Substitutions in an antibody Fv against an Asp23/Gls24 family protein

The target is an Asp23/Gls24 family envelope stress response protein from Exiguobacterium.

Target sequence: MPYENGMHSTEGDVNVSRHVVEMIAAVAVKETKHVSFTQEDTKLSERALMKHVKVDESDEGITINLSLYIAYGQSIIKTVTAVQERITQDMDTMLAMTPRSVNVKVVGIQL

Starting Fv, numbered sequentially along its heavy chain (HC) and light chain (LC): VH: QVQLVQSGAEVKKPGSSVKVSCKASGYTFTSANIHWVRQAPGQGLEWMGVILPKYGVADYNQRFKGRVTITADESTSTAYMELSSLRSEDTAVYYCARVLEGSTEAAYWGQGTLVTVSS VL: DIVMTQTPLSLSVTPGQPASISCRSSRSLVNSKGKNQLHWYLQKPGQSPQLLIYKASNRFIGVPDRFSGSGSGTDFTLKISRVEAEDVGVYYCSQTLNYPLTFGQGTKLEIK

Predicted complex (target, then binder):
Amino acid sequence: MPYENGMHSTEGDVNVSRHVVEMIAAVAVKETKHVSFTQEDTKLSERALMKHVKVDESDEGITINLSLYIAYGQSIIKTVTAVQERITQDMDTMLAMTPRSVNVKVVGIQL
Amino acid sequence: QVQLVQSGAEVKKPGSSVKVSCKASGYTFTSANIHWVRQAPGQGLEWMGVILPKYGVADYNQRFKGRVTITADESTSTAYMELSSLRSEDTAVYYCARVLEGSTEAAYWGQGTLVTVSS
Amino acid sequence: DIVMTQTPLSLSVTPGQPASISCRSSRSLVNSKGKNQLHWYLQKPGQSPQLLIYKASNRFIGVPDRFSGSGSGTDFTLKISRVEAEDVGVYYCSQTLNYPLTFGQGTKLEIK
């Protein structure tokens, strides 16, 4: 069963290039345990991982959309929350920005 | 001790390009963003863009419309700014500046590089 | 773009007297953590800019305590309690809330 969850903020300004946000999110996922963009354990470059991040920009802020695999036996809620919190923290640290939302769709289990 | 040392002054013809270097020392190069700021003679400060060395990505002031390329070489701890299709109004002192770690404000500035564009 | 407006653009001060510089932004500079992304720089003649005050009111290391910053949201002030000869130069406010980063026009401080 796919799991979907969004983490939202009511505060965010948009004025950064899409590729910067994509890279920050991709690295955050890469560095978070028990989560992957792919079902098999492949070692994609950071630039290749950017292609798995969908960023939407509007006057109301930045929305980050991810489709992720979760490692077998791991808590989906804890793992998804860890990804959302890491992306939010890294955007604040590096850009002084907060995304409007970080939405995660769990599309499968990584065996 | 954080230090940013820039390449020397350059004189350029209109239509050419310039590439200014900024060698960083005294810290872990990927731990802080580096900004590029220019100042035309007798004028204020103008932000050109930023490199995020941890990620190898840059972002730019749209006023330059793709004439600016900012890069970093981690192996030499050096940031670069290249400005193409030079015009006389690009005559300025160009600065690199490093932010405080985990922050956005520029705290450590290079000495500046004068670029003069004239016929 | 966030427009930063400084006043005055020039001031001439007798040594030992106070000085005050105002910076107004076209929108609030408070980020999601409640911090003002407003900073003050001094550019002495012939030198690179140097950071004085960050996040509206924090003195950077080595900056004398005669410098203070205040304000929040859209209106900010830099004060020098007693101007010294070494304070001569151009003062800039700067915002780091949004790209492009922007600066005020500068305030030239001179000794009379």

All structures and binding effects are predictions from modelled interfaces, and none is a measurement.

Trial 1. LC Q37→R, in CDR-L1, is predicted to bind more weakly than the parent sequence, the best design so far. The glutamine only grazes target A96, whereas the arginine forms a salt bridge with target D92. Other contacts appear, including a salt bridge from HC K54 to target E31, but HC D59 stops packing against target S17 and V20, and HC T104 moves from target A96 to T93. These rearrangements may cost more than the new charge pairs return.

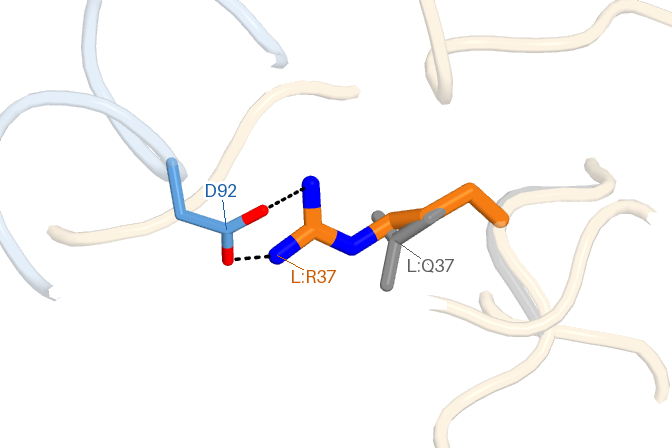
LC Q37→R near target D92, with the old binder overlaid on the new pose, the old side chain gray, the new one orange and target residues blue. Throughout, dashed lines are the polar contacts of just the one model drawn; the text follows the consensus of the predictions, so the two can differ.

Trial 2. With HC G56→Y / LC K33→N / LC Y99→L, predicted affinity is lower. HC position 56 makes no lasting contact before or after, and LC N33 hydrogen bonds to target D92, where the lysine packed. In CDR-L3, LC Y99 had a backbone hydrogen bond to target N15 and packed against V16 and L95, but leucine only brushes N15 and V16. The pose shifts, bringing new light-chain contacts while loosening HC D59 and HC T104. The three effects cannot be separated here.

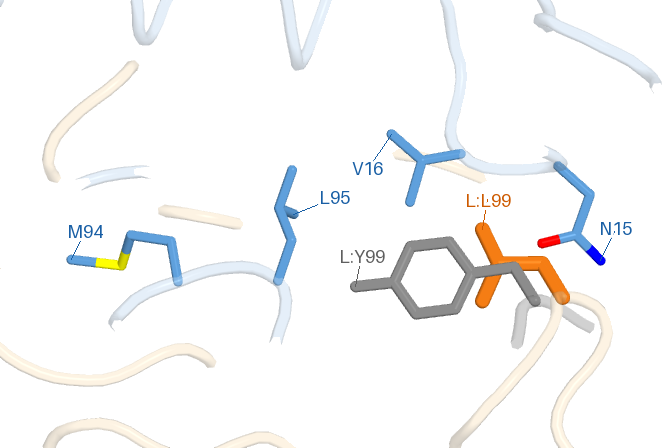
LC Y99→L with target N15, V16, M94 and L95.

Trial 3. LC S32→Y is predicted to stabilize the complex. The CDR-L1 serine offered only a hydrogen bond to target T98. Tyrosine packs against target E11, D92, M97 and T98, hydrogen bonds to D92, and reaches E11 through a backbone hydrogen bond. A large ring with a polar tip seems to suit this mixed surface, outweighing the lost packing of LC K33 on D92. This variant becomes the parent sequence.

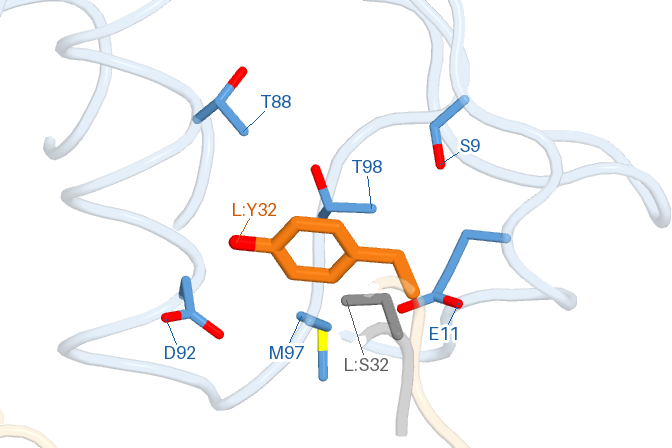
LC S32→Y among target S9, E11, T88, D92, M97 and T98.

Trial 4. LC Y99→L, now alone, is predicted to bind much more weakly. The backbone hydrogen bond to target N15 and the packing on V16 dwindle to glancing contacts, and the pose shifts. Leucine is hydrophobic but shorter than tyrosine and lacks its flat ring, so shape probably matters here.

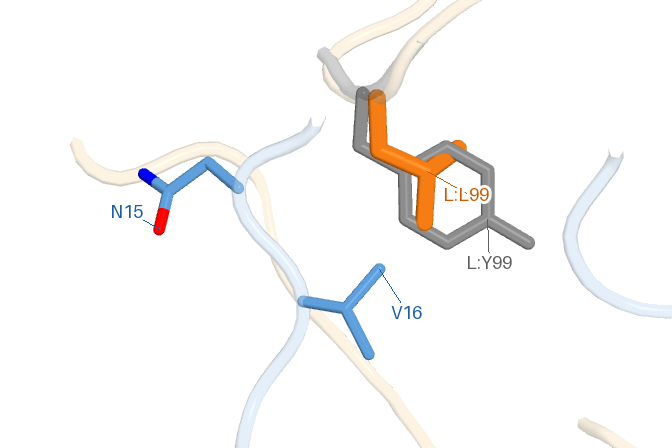
LC Y99→L beside target N15 and V16, with the old binder overlaid on the new pose.

Trial 5. For HC N33→I, predicted affinity is far lower. This CDR-H1 asparagine hydrogen bonds to the backbone of target M94, which an isoleucine side chain cannot do. The variant yields no reliable pose, so the loss of that bond is a plausible cause that cannot be checked against new contacts.

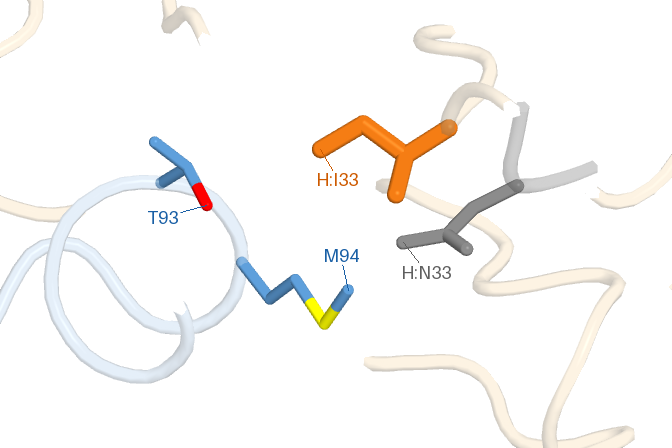
HC N33→I with target T93 and M94.

Trial 6. HC D59→N, in CDR-H2, is predicted to destabilize the complex greatly. Aspartate hydrogen bonds to the backbone and side chain of target S17 and packs against S17 and V20, while asparagine holds no lasting contact. The pose shifts, HC V57 leaves target H19 and M23, and HC N33 trades the backbone of M94 for that of T93. Because the two side chains are similar in size, the carboxylate's strength as a hydrogen-bond acceptor is the likely difference.

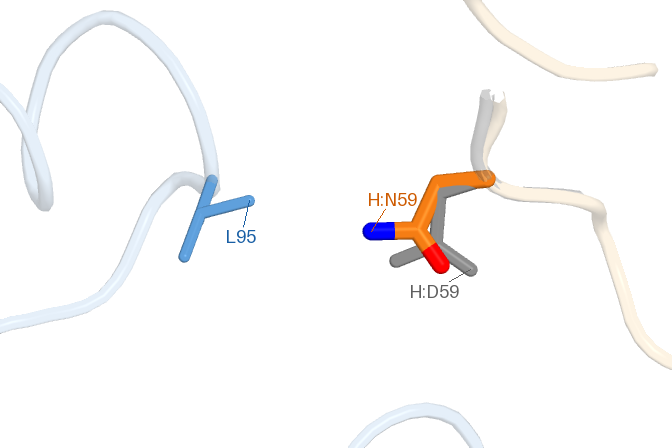
HC D59→N near target L95, with the old binder overlaid on the new pose.

Trial 7. HC G102→Y / LC N98→Q / LC Y99→I is predicted to bind far more weakly. In CDR-H3, HC Y102 packs against target T93, which glycine only skimmed, and LC Q98 likewise firms up a light contact with target N15. LC I99 still has a backbone hydrogen bond to N15 and packs on N15 and V16. The contacts do not explain the drop. Removing the ring of LC Y99 is again a suspect, though it is not isolated here.

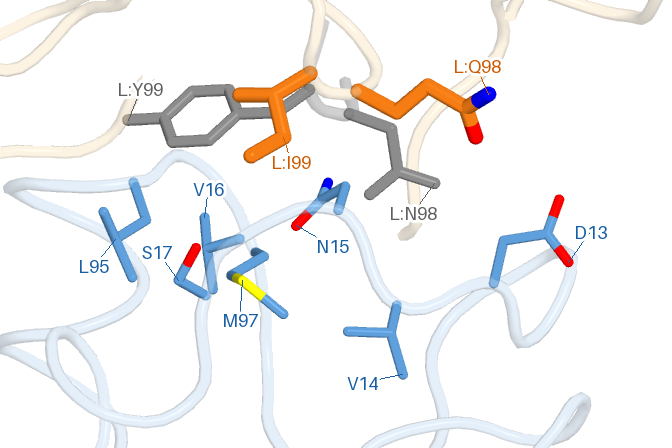
LC N98→Q / LC Y99→I with target D13 through S17, L95 and M97.

Trial 8. Predicted affinity is lower with HC D59→Y. The ring packs against target V14, V16 and L95, but the hydrogen bonds to S17 disappear. The pose shifts, HC V57 again leaves target H19 and M23, and HC N33 loses its bond to M94. Hydrophobic packing may explain why the penalty is smaller than with asparagine, but it does not appear to replace the polar anchor.

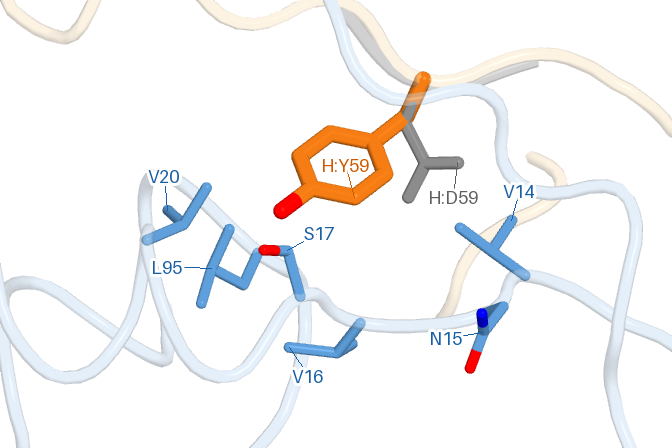
HC D59→Y among target V14 through S17, V20 and L95, with the old binder overlaid on the new pose.

Trial 9. HC L52→V / HC D59→L / LC Y99→H is predicted to destabilize the complex severely. HC V52 packs on target M94, which the leucine only grazed. HC L59 gives up target S17 for L95, and LC H99 moves from target N15 and V16 to L95 and A96. In the shifted pose, the hydrogen bonds from HC N33 to target M94 and from the HC A58 backbone to target H19 are gone. Releasing the target's N15–S17 loop from both chains is a likely cause, although no one substitution can be blamed.

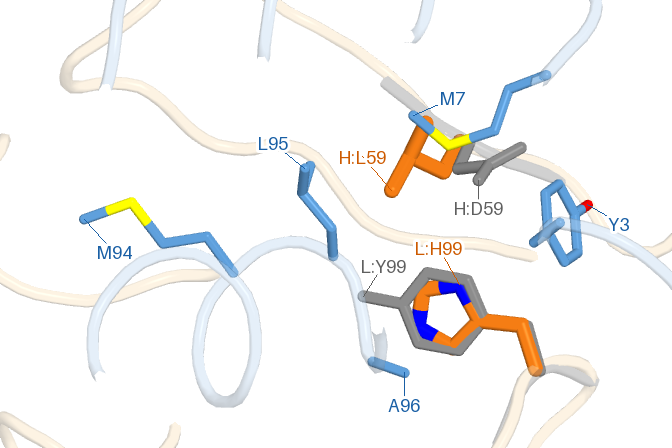
HC D59→L / LC Y99→H with target Y3, M7, M94, L95 and A96, the old binder overlaid on the new pose.

Trial 10. HC L52→Y / HC Y55→W / HC D59→N gives much lower predicted affinity. No dependable pose emerges. In the parent sequence, HC Y55 lies against the helical target residues M23, I24, V27 and M94, and HC L52 lightly touches the same patch. Larger rings might crowd it, but HC D59→N carries a large penalty by itself, so their effect is unknown.

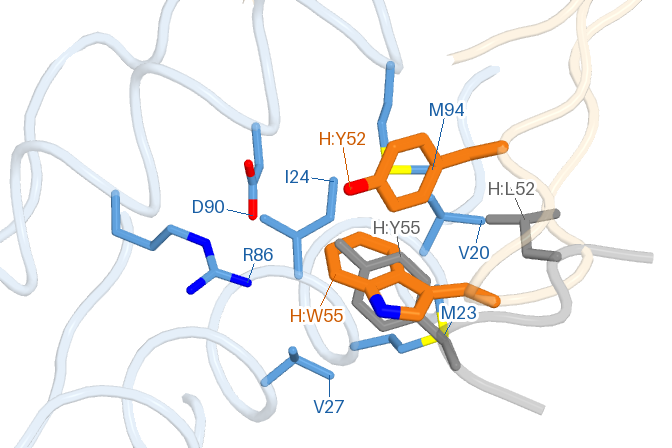
HC L52→Y / HC Y55→W with target V20, M23, I24, V27, R86, D90 and M94.

Trial 11. HC S103→D is predicted to bind more weakly. The CDR-H3 serine only brushes target T93, whereas aspartate puts a negative charge near target D92. Repulsion between the carboxylates is the simplest explanation.

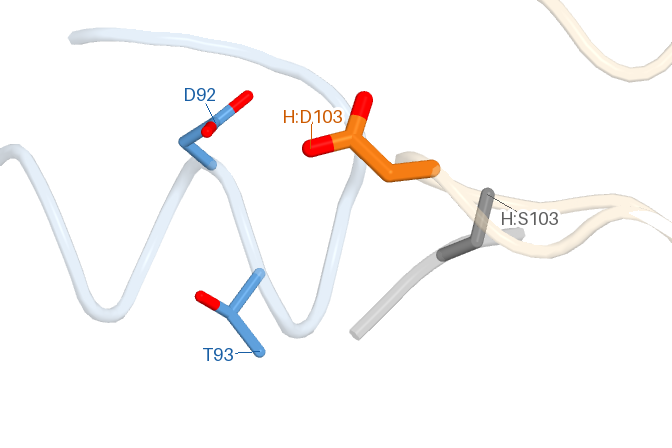
HC S103→D beside target D92 and T93.

Trial 12. With LC P100→R, predicted affinity is higher. The CDR-L3 proline makes slight contact with target N15, while arginine hydrogen bonds to that residue's backbone. The pose shifts and HC D59 loses its packing on target V20, though it keeps its bonds to S17. Unlike proline, arginine can donate hydrogen bonds, which probably helps secure this target loop. The substitution joins the parent sequence.

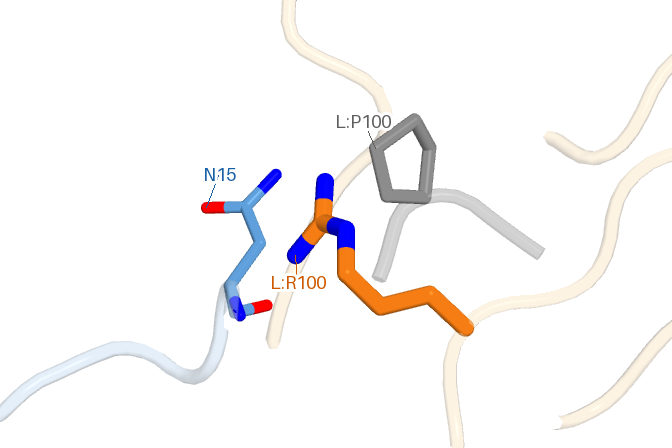
LC P100→R with target N15.

Trial 13. HC K54→Y / LC Q37→R / LC T96→S is predicted to stabilize the complex. In CDR-H2, lysine sat near the like-charged target R86, and tyrosine instead hydrogen bonds to target E31. LC R37 and LC S96 go from no lasting contact to grazing target A96. Elsewhere, HC Y55 gains a hydrogen bond to target D90, HC D59 regains V20, and HC T104 packs on L95. Relief of charge repulsion is a reasonable explanation, but no variant isolates it. All three substitutions are carried forward, including the one that was unfavorable alone in trial 1.

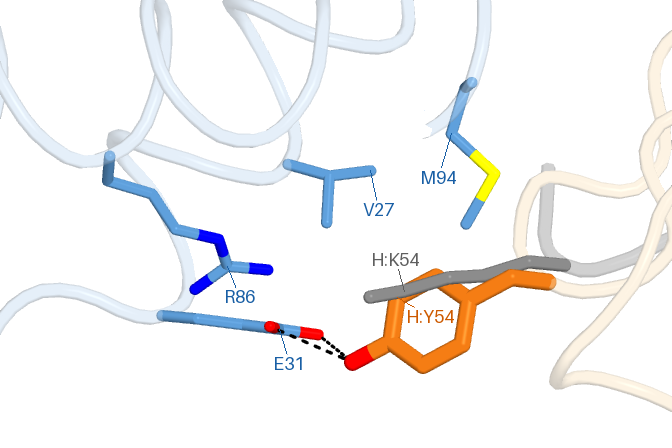
HC K54→Y among target V27, E31, R86 and M94.

Trial 14. HC Y55→F / HC S103→Q / LC R37→I is predicted to bind more weakly. Phenylalanine keeps the packing on target I24, V27 and M94, but loses M23 and, lacking a hydroxyl, only packs against D90. HC Q103 skims target T93 as serine did, and LC I37 makes no lasting contact. LC Y99 and LC R100 gain hydrogen bonds to target S17, while HC D59, HC T104 and LC Y32 each lose some contact. The missing hydroxyl may contribute, though the substitutions are not tested separately.

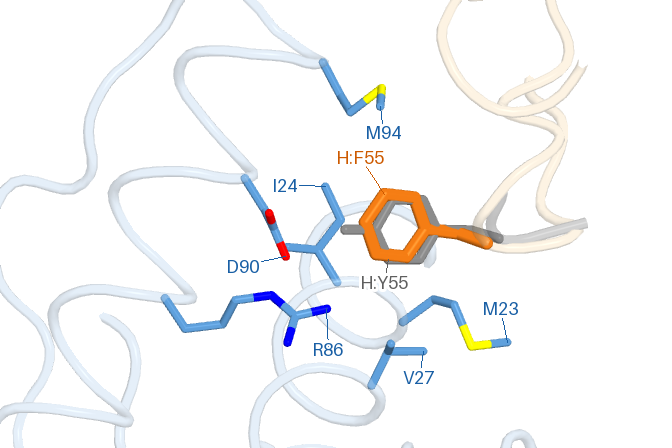
HC Y55→F with target M23, I24, V27, R86, D90 and M94.

The best design comes from trial 13 and carries HC K54→Y / LC S32→Y / LC Q37→R / LC T96→S / LC P100→R. It is predicted to bind much more tightly than the starting Fv, and its interface is modelled with confidence.

Final sequence: VH: QVQLVQSGAEVKKPGSSVKVSCKASGYTFTSANIHWVRQAPGQGLEWMGVILPYYGVADYNQRFKGRVTITADESTSTAYMELSSLRSEDTAVYYCARVLEGSTEAAYWGQGTLVTVSS VL: DIVMTQTPLSLSVTPGQPASISCRSSRSLVNYKGKNRLHWYLQKPGQSPQLLIYKASNRFIGVPDRFSGSGSGTDFTLKISRVEAEDVGVYYCSQSLNYRLTFGQGTKLEIK

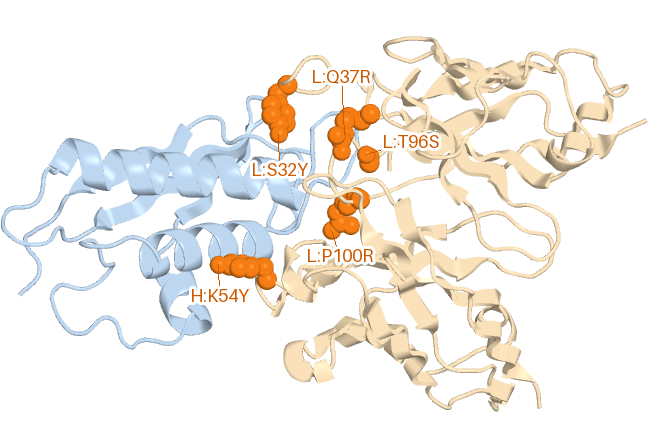
The whole final complex, with the target pale blue, the binder pale orange and side chains that differ from the start as orange spheres.

For this target, the predictions favor polar anchors around a hydrophobic helical patch. The anchors are an aspartate at HC 59 for target S17, an asparagine at HC 33 for the M94 backbone, and an arginine at LC 100 for the N15 backbone. HC Y55 and HC V57 cover the patch from target H19 to V27, with the tyrosine also reaching M94 and D90. Tyrosine is favored at LC 99, against target V16, V20 and L95, and at LC 32, against D92 and A96–T98. In the final model, LC R27 pairs with target E11 and D13, and LC K33 with D92. A neutral hydrogen-bonding residue at HC 54, facing target E31, is favored more tentatively. The predictions argue against replacing HC N33, HC D59 or LC Y99, placing an acid at HC 103 near target D92, and accepting new contacts that displace the existing anchors.